Interviewer: The target is a DUF2442 domain-containing protein, or possibly one domain of it: MIPRIKSLSDRDDYKLEVLFDDGKKVLYDVMDDIKTLESFKDLVNIHGLWKQYSLDKSRTCVFWNDFIDLASDSIYEYGNPLA

The starting antibody Fv, numbered sequentially along each chain, is: VH: QVQLQESGPGLVAPSQSLSITCTVSGFSLSDNRVNWVRQPPGKGLEWLGMILPGGSTIYNSALKSRLSISKDNSKSQVFLKMNSLHTDDTARYYCARWDKSAEMYWGQGTTVTVSS VL: DIVLTQSPASLSASVGETVTITCRASGNVFGYVAWYQQKQGKSPQLLVYYNGKLADGVPSRFSGSGSGTQYSLKINSLQPDDFGSYYCQHGFPPKTFGGGTKLEIK

This is the structural model for those sequences.
Amino acid sequence: MIPRIKSLSDRDDYKLEVLFDDGKKVLYDVMDDIKTLESFKDLVNIHGLWKQYSLDKSRTCVFWNDFIDLASDSIYEYGNPLA
Amino acid sequence: QVQLQESGPGLVAPSQSLSITCTVSGFSLSDNRVNWVRQPPGKGLEWLGMILPGGSTIYNSALKSRLSISKDNSKSQVFLKMNSLHTDDTARYYCARWDKSAEMYWGQGTTVTVSS
Amino acid sequence: DIVLTQSPASLSASVGETVTITCRASGNVFGYVAWYQQKQGKSPQLLVYYNGKLADGVPSRFSGSGSGTQYSLKINSLQPDDFGSYYCQHGFPPKTFGGGTKLEIK
């Protein structure tokens, strides 16, 4: 079952605060992806790109562009619980 | 070698549905995105949508109420369905793969004519 | 949705000339503009990748440049094989194309 994102917001330290439909809330550190995935390095290196994300229609994918996206199940599993 | 090949109905009546199959080889649909693009006769390119490795889809905003993209990873097939066809949906339909290494692969395209 | 306004819509030029095609975006696309060449009856082919990177096998007389909302494709020393249609596209889904430029050899 792929968890659906109810709402999300970005922070300037490359973290996302994510609330899921089931009420789970996490703080997801995108810096881990930036360190390991070459395409994600643009989020740091290109001024302003970090804030230009969207959520897909099914609310299961956060995407910035052609090559930079995060699956909601990864955020759900690896995000740090906030409450 | 990477290849994409579209297969569609050719001629379809207005108000009916269009189904096109993109059969791919040389890469995995579980690791790659596939885009759909069309081109009406004598006109420019129009992006229709894409399907991501995980199955998420993003559509052209003007067409999303009539479009559905799906895939079968095990059959190496991506499917485009468009409902409620109009004559201005007449176009050549392409599937394409975008490669991070600056390679982009297009199918040959399949022509669909919407006419009574 | 980001709209790409491509100009000119058509262009006539002689072999050996230098031409420039422009692509203006309705919002910042952060260098994620690609350029395609399409010959009559053929599928489009990538010329210039994001951030001005040439696709493999594309001659260095093609170049892409720009930032923010303003991008261009420059073709130096036009060759007979260069005429056809050219399209820009941005990399932020929905990934719209520019309206195209038909390049005809005079």

Where does it sit?

Designer: The structures and binding outcomes here are computational estimates, with nothing measured. I'll label antibody residues VH or VL and leave target residues unprefixed. The Fv covers the target's F63 to D69, with polar contacts converging on D66. Beside this stretch, VL CDR1 rests on a greasy patch around I46 and L49.

Interviewer: The opening round is VH R33Y + VL F30D. What do the old residues do?

Designer: VH R33 salt-bridges D69, hydrogen-bonds the D66 backbone and touches F67, while VL F30 lies against I46, G48, L49 and Q52. The result is a large predicted loss, with no reliable pose. Removing a positive charge from an acidic site and putting a carboxylate on a greasy patch could both hurt.

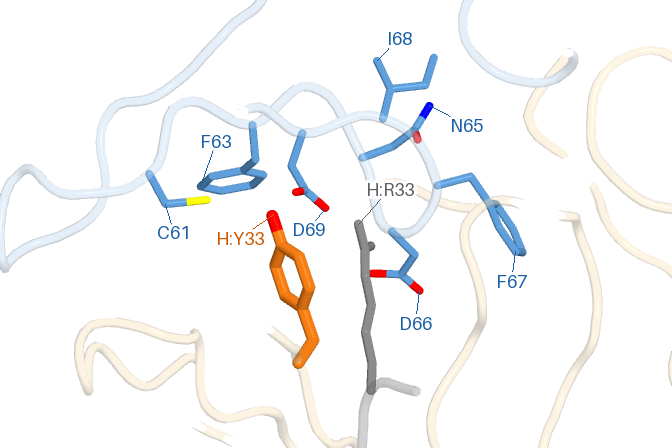
VH R33Y near target D66, F67 and D69, with old side chains gray, new ones orange and target residues blue in all close-ups. In every panel, a dashed line is a polar contact in that particular model; the text counts only contacts that most of the models share.

Interviewer: What about VH L52G + VL Y32L + VL Y50R?

Designer: VH L52 touches D69. VL Y32 hydrogen-bonds D42 and N65, and VL Y50 does so with D66. Predicted binding is reduced. The arginine pairs with E38 and D42, but the glycine has no stable contact and the tyrosines' hydrogen bonds are gone. The new salt bridges apparently don't compensate.

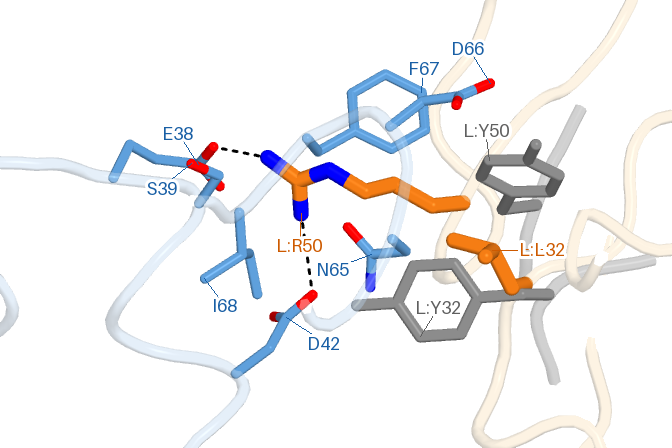
VL Y32L + VL Y50R with target E38, D42, N65, D66 and F67.

Interviewer: And VL Y50F + VL F92Y?

Designer: VL Y50 lies against F67 besides bonding to D66, and VL F92 meets L49, W64 and N65. The variant is far less likely to bind, by the model, and has no convincing placement. One swap deletes a bonding hydroxyl and the other adds one in largely nonpolar surroundings; either might be responsible.

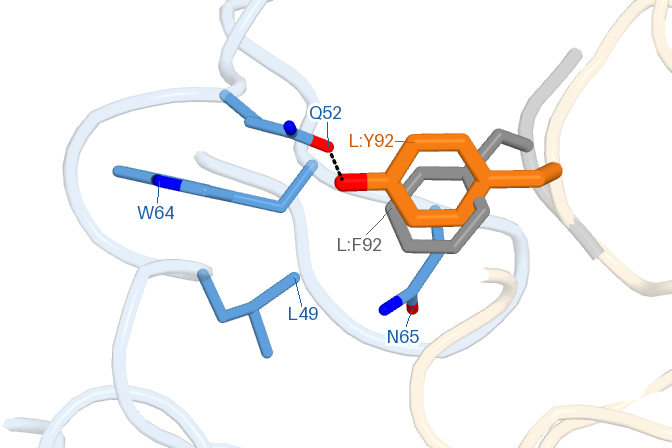
VL F92Y beside target L49, Q52, W64 and N65.

Interviewer: Next is VH W98L + VL F30Y + VL G91Y + VL F92Y.

Designer: VH W98 and the VL G91 backbone hydrogen-bond D66, while the phenylalanines flank L49. This is predicted to be severely damaging, leaving no trustworthy pose. Leucine cannot make tryptophan's hydrogen bond, and the tyrosines may crowd the site, but I can't separate those effects.

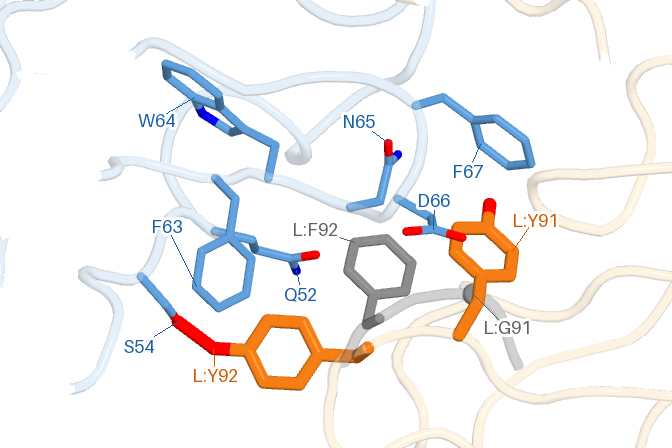
VL G91Y + VL F92Y near target F63, W64, N65, D66 and F67.

Interviewer: How does VH L52F + VL P93N fare?

Designer: VH L52 reaches only D69, and VL P93 rests on F63 and N65. The pair is predicted to be beneficial and becomes the parent, the design that further swaps build on. VH F52 extends to C61 and F63, while VL N93 hydrogen-bonds S54. Fuller coverage of the target's strand plausibly helps, though the new bond may too.

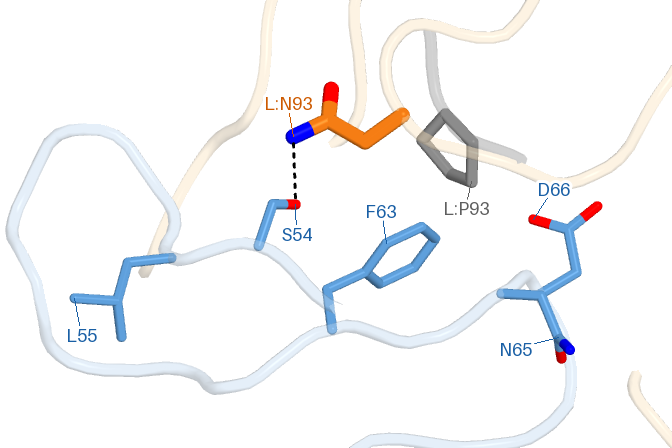
VL P93N with target S54, F63 and N65.

Interviewer: Then VH D99W + VL Y50F?

Designer: VH D99 only grazes F67, and VL Y50 bonds to D66. Here there is a predicted loss. The tryptophan adds no real contact, and the phenylalanine stays against D66 and F67 without the hydrogen bond. That missing bond may matter, although VH CDR2 also loses some packing.

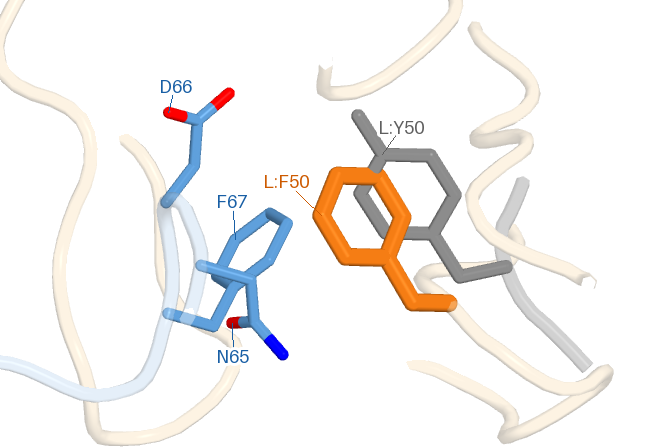
VL Y50F beside target N65, D66 and F67.

Interviewer: What happens with VH F52N + VL Y49F?

Designer: VH F52 covers C61, F63 and D69, whereas framework residue VL Y49 just brushes F67. Predicted binding is sharply reduced, and no dependable pose emerges. I suspect the asparagine, since a small polar group can hardly replace that ring.

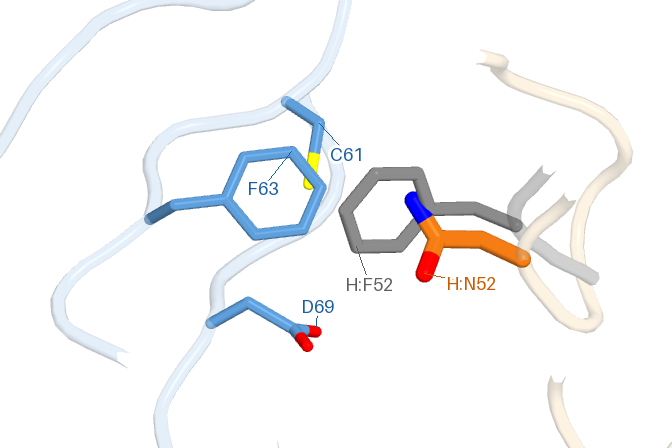
VH F52N near target C61, F63 and D69.

Interviewer: And VL F30Y alone?

Designer: VL F30 spans I46, G48, L49 and Q52. The swap is predicted to be neutral, so the parent stays. Tyrosine keeps the same contacts, suggesting that the hydroxyl fits but adds little.

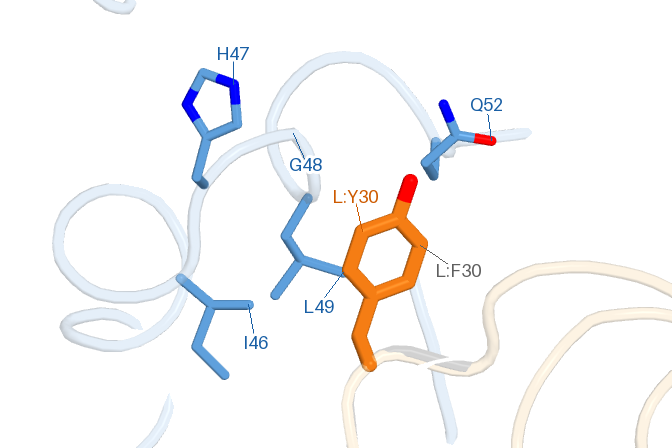
VL F30Y against target I46, G48, L49 and Q52.

Interviewer: What of VH F52M?

Designer: It replaces the ring lying on C61, F63 and D69. The variant is less likely to bind, by the model. Methionine makes no lasting contact, and VL N93 loses S54 and F63. Hydrophobicity alone seems insufficient here; a flat, rigid shape probably matters.

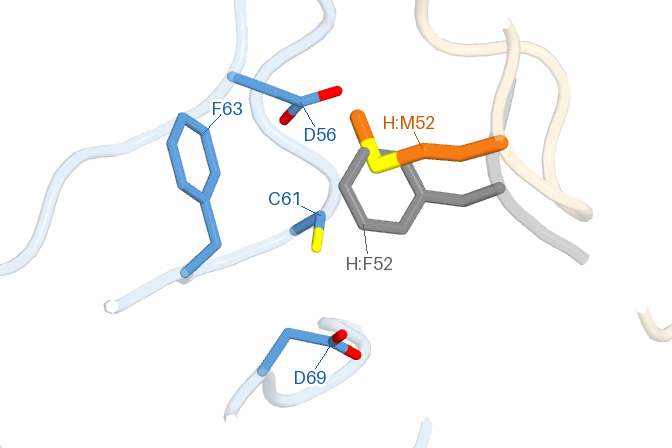
VH F52M with target D56, C61, F63 and D69.

Interviewer: Now VH G54N.

Designer: VH G54, in CDR2, scarcely reaches I2. This brings a large predicted gain and a new parent. The asparagine touches I2 and hydrogen-bonds D73 and the T60 backbone, while VH S56 picks up bonds to T60. In this setting, the amide seems to fasten the loop's edge.

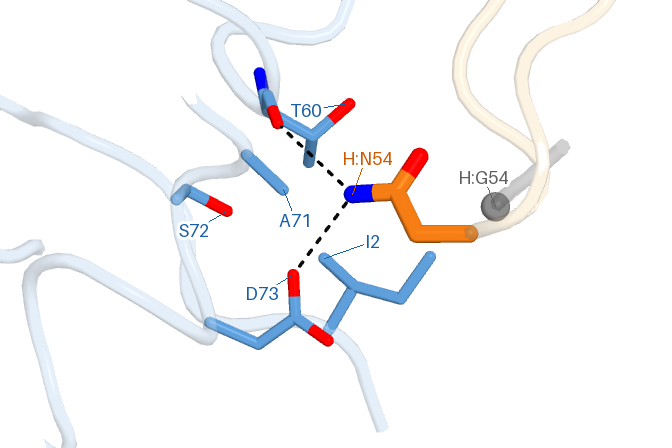
VH G54N among target I2, T60, A71 and D73.

Interviewer: How about VH F52Q + VH T57S + VL Y32H + VL G91V?

Designer: VH F52 covers the strand, VH T57 skims D56, VL Y32 bonds to D42, and VL G91 bonds to D66 through its backbone. The set is predicted to be strongly deleterious, with no credible pose. Losing the VH F52 ring is a likely contributor, but the other swaps can't be judged separately.

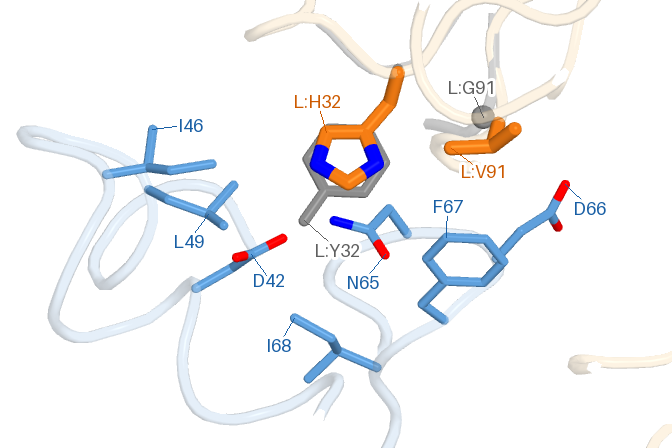
VL Y32H + VL G91V, overlaid on the parent's pose, near target D42, L49, N65, D66 and F67.

Interviewer: Take VH R33K + VH S56A + VL F92M + VL N93I.

Designer: VH R33 pairs with D66 and D69, and VH S56 bonds to T60. VL F92 touches L49, W64 and N65, and VL N93 bonds to S54. Predicted binding is improved, and this becomes the parent. Lysine keeps the D69 salt bridge and the D66 backbone bond. Alanine touches D56, methionine N65, and isoleucine F63, N65 and D66. Retained charge and broader packing at VL 93 may outweigh the lost hydrogen bonds, though no swap is isolated.

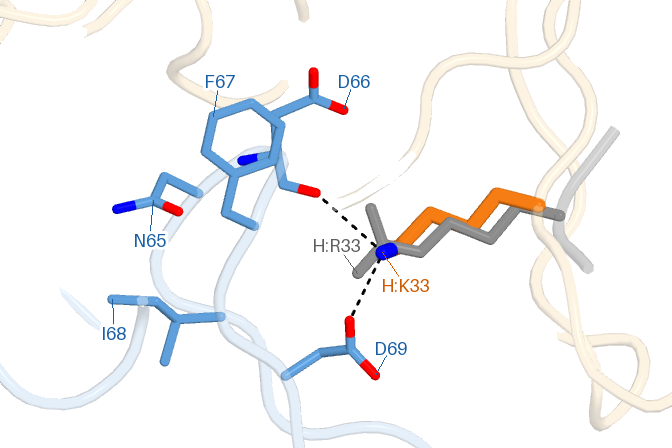
VH R33K beside target D66, F67 and D69.

Interviewer: And VH F52P?

Designer: The phenylalanine still sits on C61, F63 and D69. Proline is predicted to be highly damaging. It holds no contact, and VH A56 leaves D56. It probably lacks the reach and may also distort the loop.

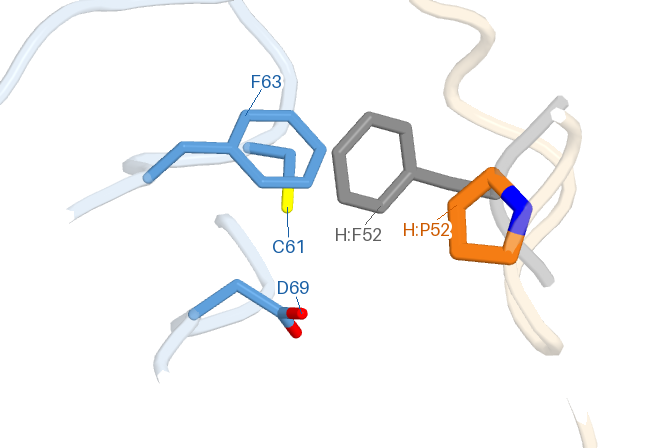
VH F52P near target C61, F63 and D69.

Interviewer: What comes of VH I58V + VH E103Y + VL G91L?

Designer: VH I58 touches D56 and F63, VH E103 has no consistent contact, and VL G91 makes its backbone bond to D66. The combination is predicted to be advantageous and is carried forward. Leucine preserves that bond and adds packing on F67, which VH W98 now touches too. Valine keeps F63, VH Y103 remains without a partner, and VL Y50 gives up D66. Better burial of F67 could explain the gain, as could removing a negative charge opposite an acidic target.

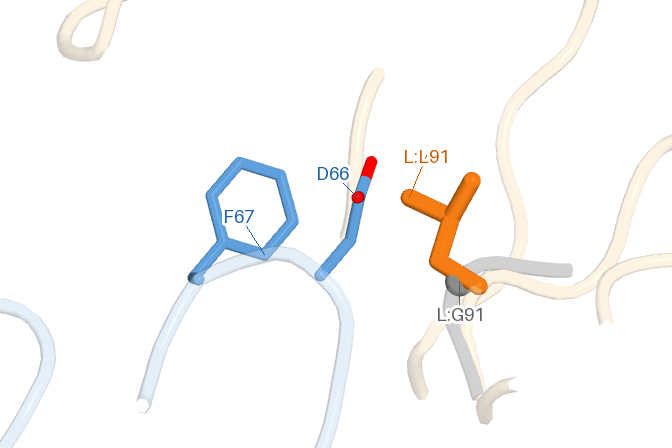
VL G91L with target D66 and F67.

Interviewer: Consider VH N54V + VL F30L.

Designer: VH N54 bonds to the T60 backbone, and VL F30 covers the I46 patch. Predicted binding is essentially unchanged, and the parent stays. Valine touches I2 and A71, leucine keeps I46 and L49, and VL Y50 gains a bond to D42. The new contacts may offset those lost.

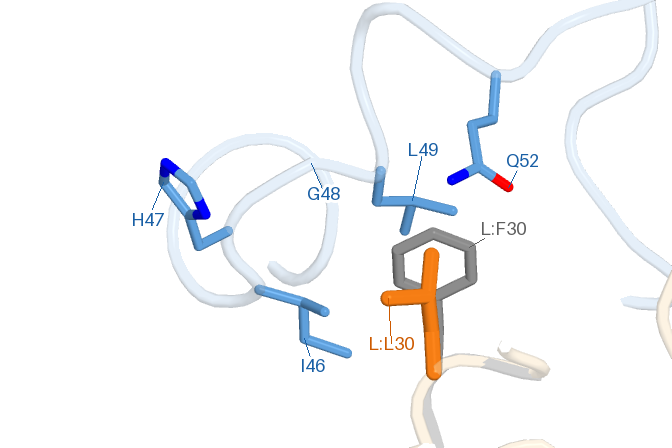
VL F30L beside target I46, G48, L49 and Q52.

Interviewer: And VH N54G + VL K95E?

Designer: VH N54 has its T60 bond, and VL K95 salt-bridges D66. The pair is predicted to be tolerated, with about the same outcome as the parent, which is kept. Glycine hardly touches I2, and glutamate puts like charge beside D66. VH K33 now pairs with D66, perhaps compensating, but the contacts don't fully explain this. The asparagine's earlier benefit may depend on its surroundings.

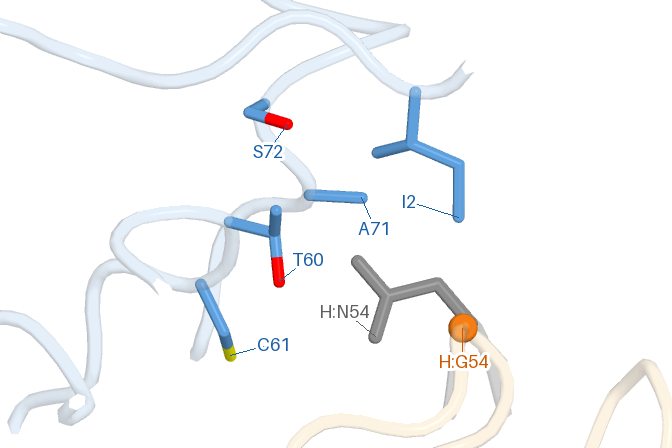
VH N54G near target I2, T60 and A71.

Interviewer: Which design comes out best overall?

Designer: The one with VH R33K + L52F + G54N + S56A + I58V + E103Y and VL G91L + F92M + P93I. It has a confidently modelled interface and is far more likely to bind than the start, by the model.

Its sequence is: VH: QVQLQESGPGLVAPSQSLSITCTVSGFSLSDNKVNWVRQPPGKGLEWLGMIFPNGATVYNSALKSRLSISKDNSKSQVFLKMNSLHTDDTARYYCARWDKSAYMYWGQGTTVTVSS VL: DIVLTQSPASLSASVGETVTITCRASGNVFGYVAWYQQKQGKSPQLLVYYNGKLADGVPSRFSGSGSGTQYSLKINSLQPDDFGSYYCQHLMIPKTFGGGTKLEIK

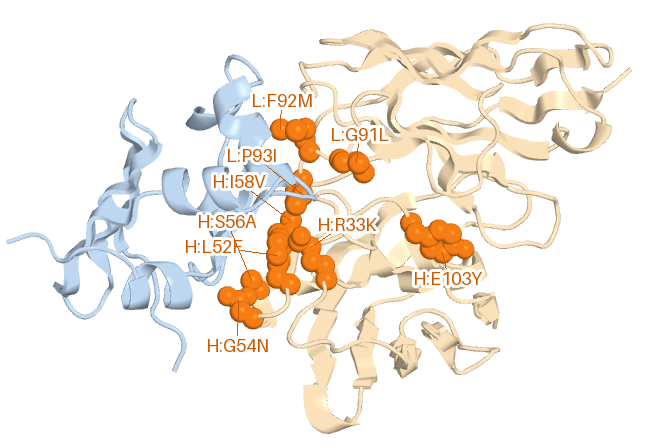
The whole final complex, with the target pale blue, the binder pale orange and side chains that differ from the start as orange spheres.

Interviewer: So what does this target want from a binder?

Designer: The predictions favor positive charge and hydrogen bonds around D66 and D69, with nonpolar packing on either side. That means lysine or arginine at VH 33 and a backbone bond from VL 91 to D66. VL K95 adds a salt bridge, though it appears dispensable in at least one setting.

The clearest preference is phenylalanine at VH 52, over C61 and F63. Nonpolar VH V58 and VL I93 also cover F63, while VL L91, VL Y50 and VH W98 surround F67. VL Y32 bonds to D42 and N65, and VL 30 accepts an aromatic or leucine against I46 and L49. Asparagine at VH 54 brings a large predicted gain in one parent but seems replaceable later.

The predictions argue against small, polar or flexible replacements for VH F52. They also caution against acid at VL 30, tyrosine at VL 92, and giving up the VH 33 charge or the tyrosines at VL 32 and 50, although those swaps appear only in combinations.